Designing a minibinder for a Pedobacter response regulator

The target is a response regulator transcription factor from Pedobacter, possibly just one domain of it.

Target sequence: MSEEYSTASRQPITIGYAEDDYVQLKAIVEILEENGFVVAFAVRDGAQLLRVAEQSPKQPDIYITDLKMPGLDGIHAASKIISRWPESKVMILTGETEKCYVDAAKHAGAVAYLNKPVSDKKLNLAIREVYETGKTSIGLINV

Starting binder, 66 residues: QRRRLSEEQRDRLLRRLIRLRIRAADDEDMTDEVFERKVRRMLKAQGFDDDQIEEILRQFRRVFRR

Predicted complex (target, then binder):
């Protein structure tokens, strides 16, 4: 038996997720996994996000974080992640729509700002656009 | 007798409500007010009283305002 079976598989997009509300954390993880993403880690605050990212041998392809979290918020977490790993792609997922938050997220280097509720279809599309191009047409950061 | 939920049952209910809202997020006719009215009807039919329903909705709203 000399035939070698070649299995070329596309690696799924990996996500690091931060959300302090436990129920929403679980709901979004379920949605991400149903859409074929791998949640490398899911944590409940920005400091934990940084700590787990530092301990990981490989960074996730995309970070998704809520904006308002106790301690280190999502905008400051995004700033620290991008400062440490300049190639990282960070998406904000939040109920805050004020322009000052959108501008601060953009200044921190976030590539997407998605307003809750965002459909599973739009979340999936935004993640894949960010992965492929580094930007997305979905949400409040369009350029 | 008043229907009671364990913490785990409440979390499962809230997760289901979150996922239903997300599935409806692109429906322009499904405003927050319309969705909550439908949830009240559903929960009333399942035996929850008004105080329980409003507490569930209060917890649900907190998820989407953050």

The target's site includes a helix carrying V23, Q24, A27, I31 and the acidic E30 and E34. Beside it lie loops bearing D20, D21, G95 and K116 to S119, followed by D120 and K122. All structures here are modelled, and every effect on binding comes from calculation, not experiment. Mutations are always in the binder, and each trial is compared with the running best, initially the starting design.

What do R19L, R21W and D26S do together? They make a far poorer predicted binder. In the first helix, L19 gives up arginine's salt bridges to target E30 and E34, while W21 leans on target P117. In the following loop, S26 trades links to target S119 and K122 for a hydrogen bond to the target's K121 backbone. Losing charge pairs at two positions probably costs more than the new packing returns.

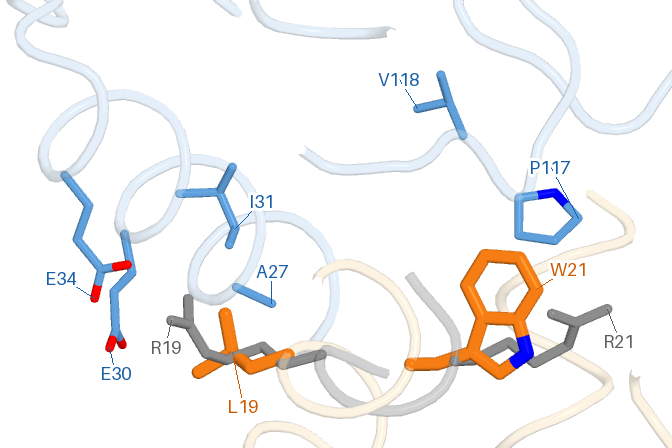
R19L and R21W near target E30, E34 and P117, with old side chains gray, new ones orange and target residues blue. Throughout, dashed lines are the polar contacts of just the one model drawn; a bond that most other predictions lack is treated as absent in the text.

How do R15K and V63I fare? Predicted binding is improved, and both enter the running best. K15 keeps the salt bridge to target E30 and loses arginine's close like-charge approach to target K26. In the third helix, I63 adds target D21 to valine's contact with target Q24. Less repulsion or fuller packing could explain the gain.

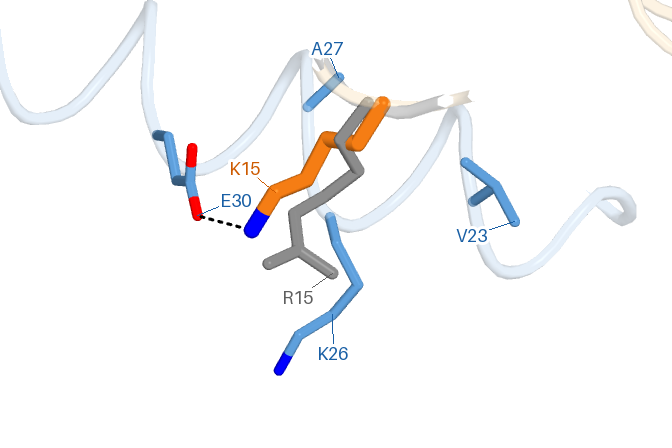
R15K among target V23, K26, A27 and E30.

What about Q9E, E33A and F64M? Predicted binding is unchanged, so the running best stays. Positions 9 and 33 make no lasting target contact. M64, in the third helix, keeps phenylalanine's contact with target P117 but drops target K116, suggesting that the ring is dispensable.

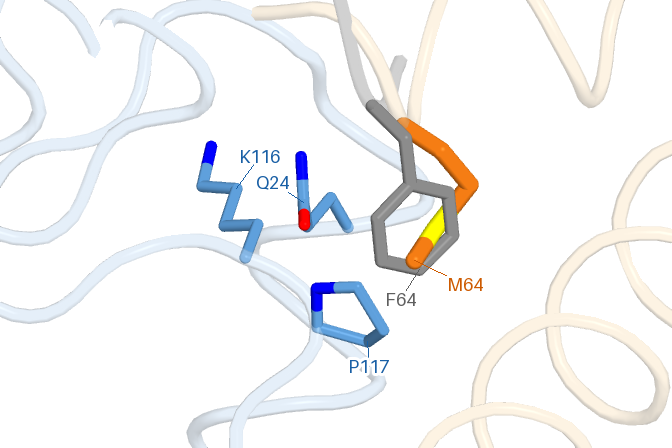
F64M beside target K116 and P117.

What happens with L14Q, I18F and R19M, all in the first helix? The set is predicted to be harmful. Q14 rests against target V23, which leucine only grazed, and F18 shifts from target V23 toward I28. Uncharged M19 cannot bridge to target E30 and E34, a plausible cost even though binder R23 picks up the latter.

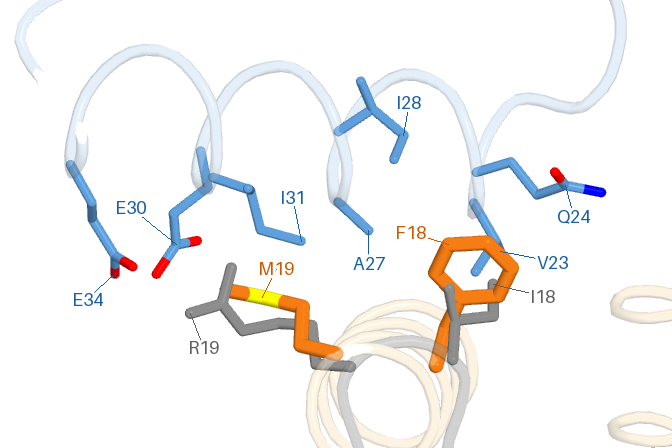
R19M and I18F along target V23, A27, I28, E30 and E34.

How does the design respond to K15L, R19K and A25I? Predicted binding is reduced. K19 preserves both of arginine's salt bridges, but L15 loses the one to target E30. At the end of the first helix, I25 loses alanine's contact with target V118, and binder D26 no longer lies against target K122. The missing charge or the added bulk may be responsible.

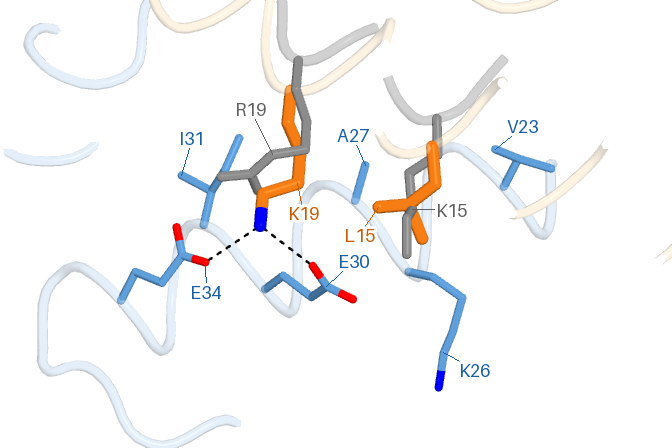
R19K and K15L near target A27, E30 and E34.

What comes of D11S, I18Y and D26H? The result is a much poorer predicted binder. S11 loosens aspartate's contact with target V23, and Y18 gains a hydrogen bond to target Q24 while leaving V23. H26 loses both the hydrogen bond to target S119 and the salt bridge to K122, again suggesting that an acid suits this spot.

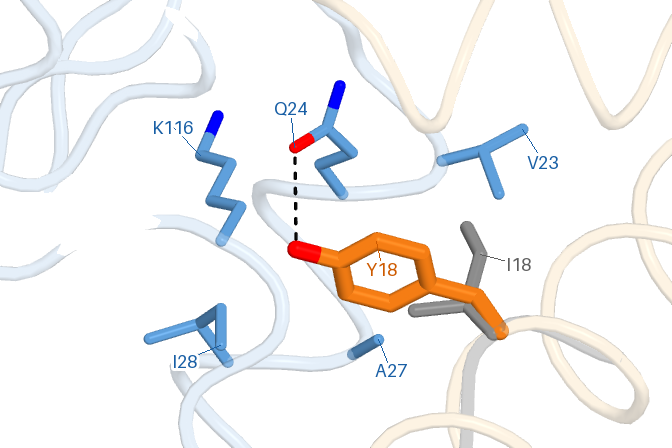
I18Y among target V23, Q24, A27 and I28.

What is the effect of R19D with R21S? Predicted binding is sharply reduced, and the binder cannot be placed reliably. R21 had rested on target P117. In the earlier arrangement, D19 would face the acidic target E30 and E34, probably turning attraction into repulsion.

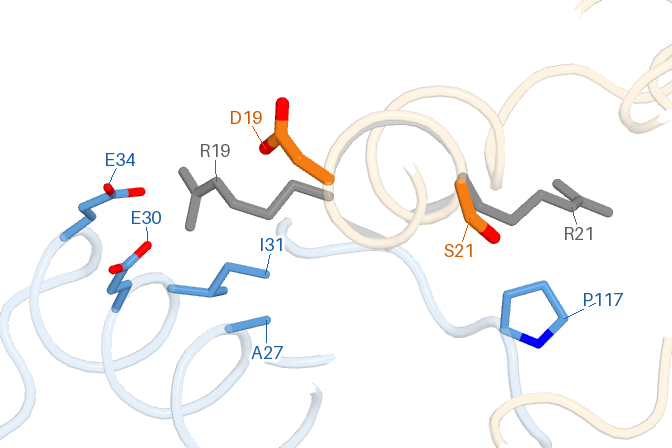
R19D and R21S laid onto the earlier pose, near target E30, E34 and P117.

Do Q1N, R4D and A45G matter? They are predicted to be harmless, but are not kept. These positions, in the opening loop and second helix, have no steady hold on the target before or after.

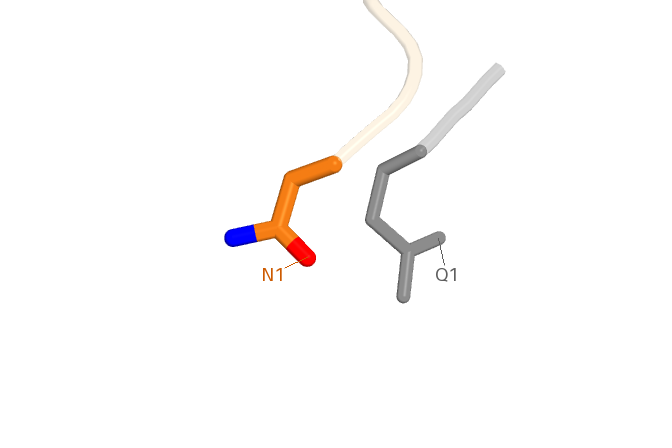
Q1N, with no target residue close enough to draw.

How do D26K, I63L and R66M turn out? They are predicted to be very harmful, and the modelled placement becomes uncertain. K26 would put a positive charge by target K122, and L63 reshapes the side chain that met target D21 and Q24. At the binder's tail, M66 cannot form arginine's salt bridge to target D20. Any of these may contribute.

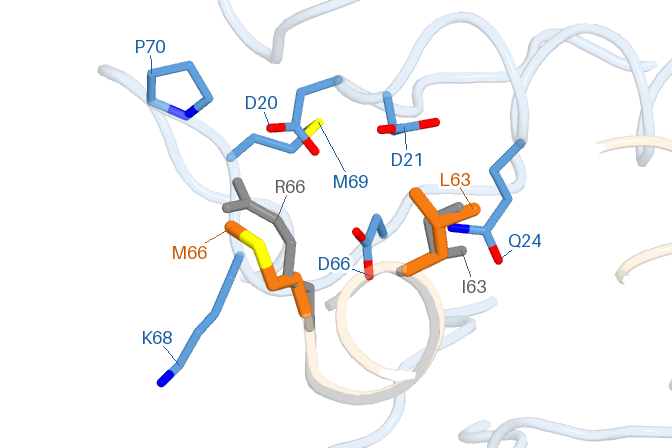
R66M and I63L near target D20, D21, Q24 and K68.

What follows from R21E, F64H and R66H? This variant is a poorer predicted binder. E21 still meets target P117, but H64 only brushes it. H66 loses the salt bridge to target D20 and the backbone hydrogen bond with target G95, so a loosened tail is a likely cause.

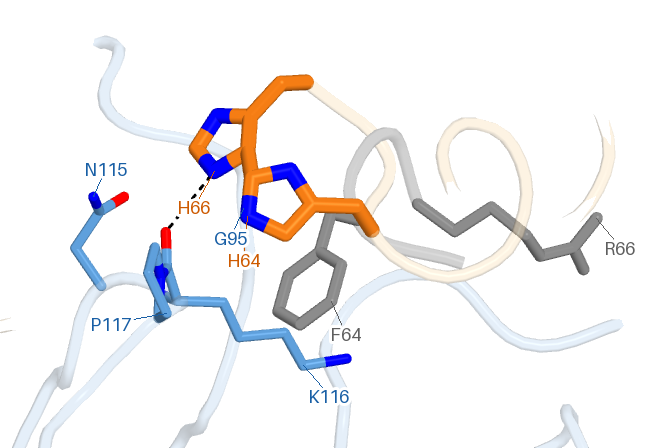
R66H and F64H near target G95, K116 and P117, with the old binder laid onto the new pose.

What do F48V, Q52S and Q59R bring? They give a better predicted binder, and all three join the running best. Positions 48 and 52 stay clear of the target. In the third helix, where glutamine had no steady partner, R59 forms a salt bridge with target D21 and lies against target V23. Binder L14, I63 and R66 also gain contacts. The new charge pair is the likeliest reason, though Q59R is not tested alone.

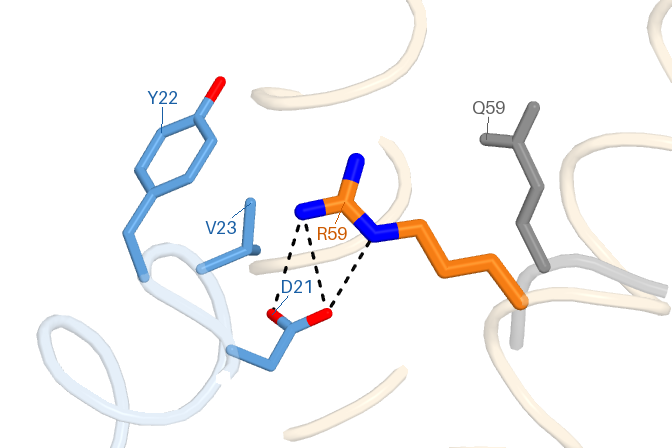
Q59R beside target D21, Y22 and V23.

What about T31G, F64M and R65A? Predicted binding holds level, and the running best stands. Loop position 31 makes no steady contact, and position 65 only skims target G95 and E96 with either side chain. M64 touches target K116 and P117 more lightly than phenylalanine, apparently at little cost.

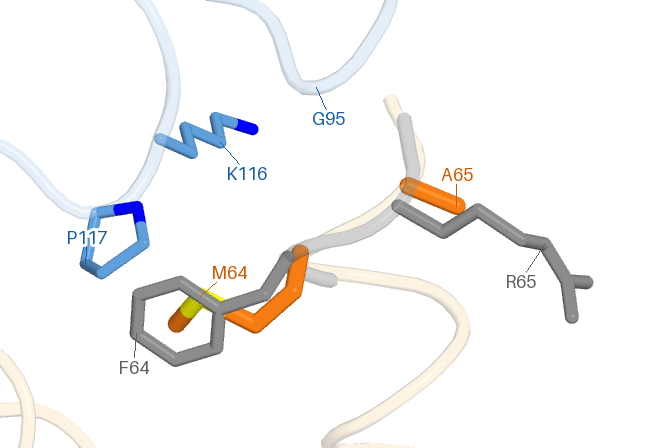
F64M and R65A near target G95, K116 and P117.

How does the pair I22W and F64N do? Predicted binding is reduced. In the first helix, W22 keeps target I31 and reaches I28, L93, P117 and V118, but abandons S119 and D120. Polar N64 loses target P117, and binder I63 loses its backbone hydrogen bond to target K116. The large tryptophan may shift the binder, or position 64 may need a hydrophobic side chain.

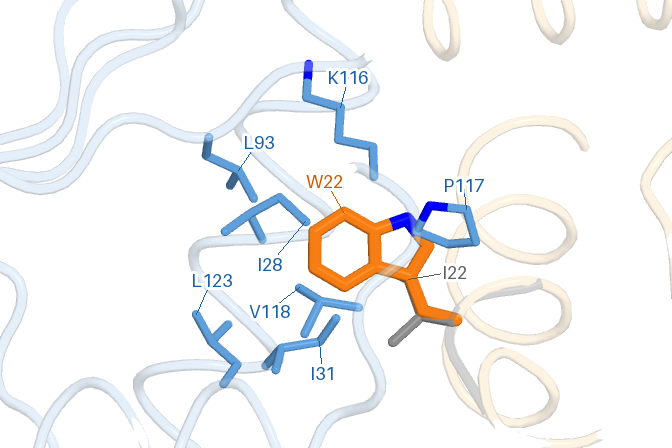
I22W among target I28, I31, L93, P117 and V118.

What do V34P and R65A do? The pair is predicted to be harmless and is not carried forward. Proline can disrupt a helix, but position 34, in the second helix, has no steady target contact. A65 grazes target G95 and E96 just as arginine does.

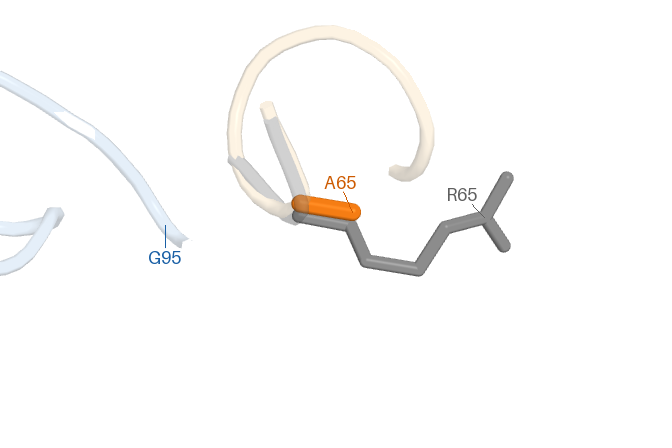
R65A beside target G95.

What happens with D11V, A25Q and R65S? Predicted binding is greatly reduced. V11 keeps the contact with target V23, and S65 remains peripheral. Q25 gains a hydrogen bond to the target's P117 backbone but loses V118, while binder D26 loses its salt bridge to target K122. The longer side chain may be pushing this end of the helix away.

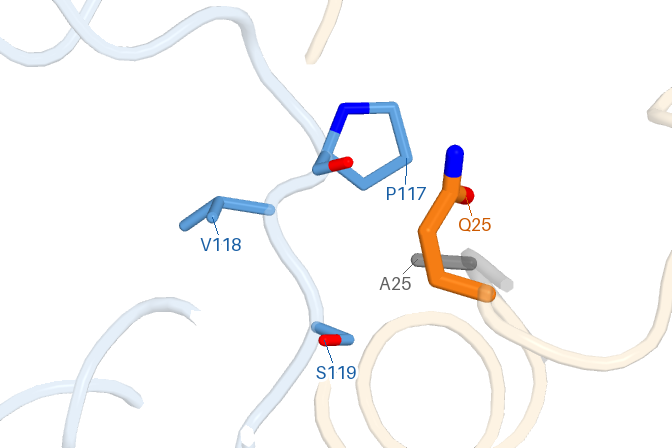
A25Q against target P117, V118 and S119.

How do E7R and F64M compare? Predicted binding is about the same, so neither is kept. The charge reversal at position 7, early in the first helix, involves no steady contact. M64 again only skims target K116 and P117.

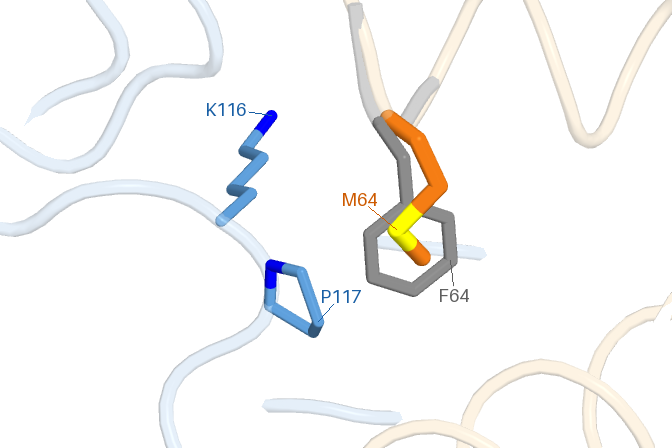
F64M near target K116 and P117.

What comes of L14F, I18N and A25Q? They make a far poorer predicted binder, with no dependable placement, so new contacts cannot be read. L14 and I18 had covered target V23, with I18 also on target Q24 and A27. Polar asparagine would suit that largely hydrophobic patch poorly, and Q25 may again crowd the target's P117 loop.

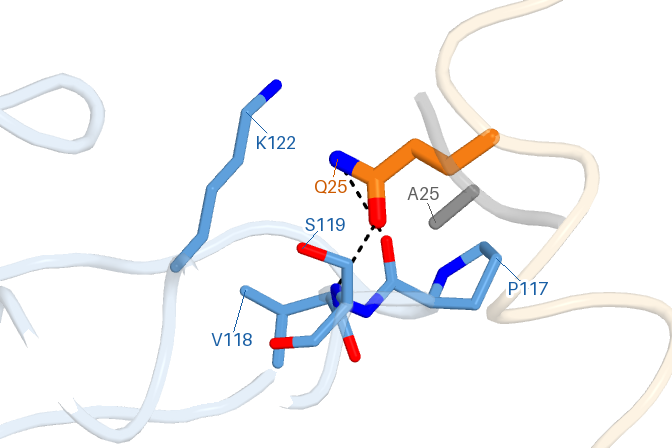
A25Q near target P117, V118, S119 and K122.

What is the effect of R19W, I63R and R66W? The combination is predicted to be very harmful, leaving the binder's position unresolved. The tryptophans remove the charges that paired with target E30, E34 and D20, and R63 replaces compact packing on target D21 and Q24 with a long charged chain. Lost charge pairs and crowding are both plausible causes.

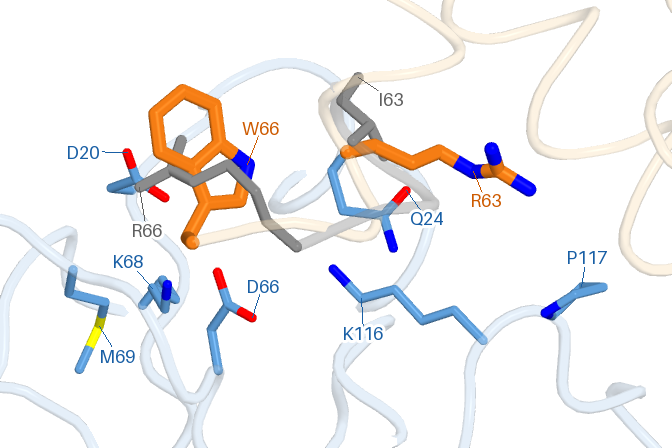
R66W and I63R laid onto the earlier pose, near target D20, Q24 and K68.

How do K15N and A25I fare? Predicted binding is much reduced. N15 offers target E30 a hydrogen bond in place of a salt bridge and leaves target V23. I25 again loses target V118, and binder D26 again slips from its packing against target K122. As with K15L and A25I earlier, lost charge and added bulk cannot be separated.

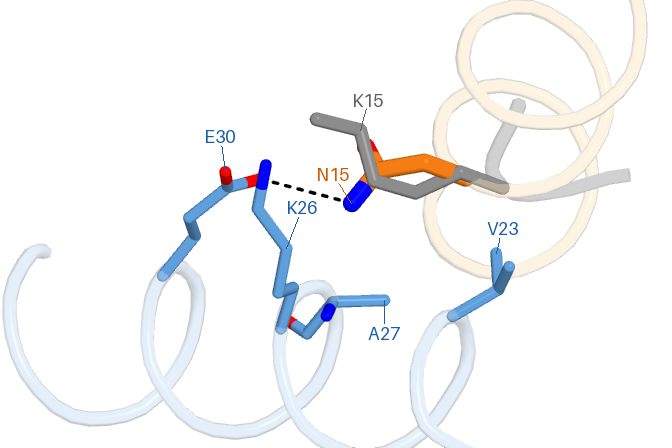
K15N among target V23, K26, A27 and E30.

The best design overall carries R15K, V63I, F48V, Q52S and Q59R. It is a far better predicted binder than the start, with a confidently modelled interface.

Final binder: QRRRLSEEQRDRLLKRLIRLRIRAADDEDMTDEVFERKVRRMLKAQGVDDDSIEEILRRFRRIFRR

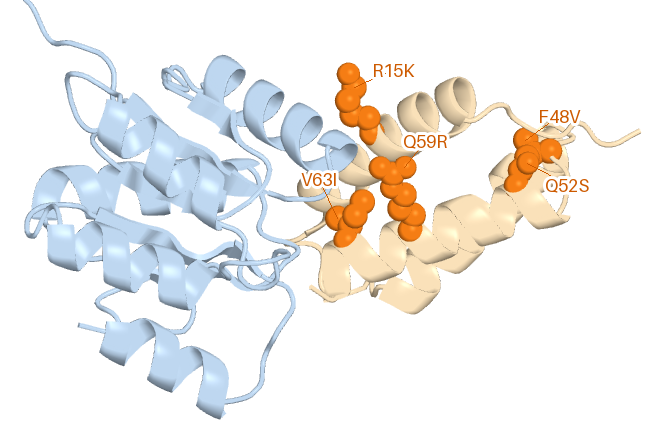
The final complex, with the target pale blue, the binder pale orange and side chains that differ from the start as orange spheres.

Since every trial combines mutations, preferences at single positions are inferences. The predictions favor complementary charges: binder K15 and R19 facing target E30 and E34, binder R59 and R66 facing target D21 and D20, and binder D26 facing target S119 and K122. Between these, they favor medium aliphatic side chains, with binder L14, I18, I22 and I63 along the target's surface from D21 to I31, and a small alanine at binder position 25 against the target's P117 to S119 loop.

Binder position 64 accepts phenylalanine or methionine, and position 65 tolerates alanine. The predictions argue against removing or reversing the paired charges, enlarging position 25, or putting aromatic rings at 18 and 22, even where new contacts appear.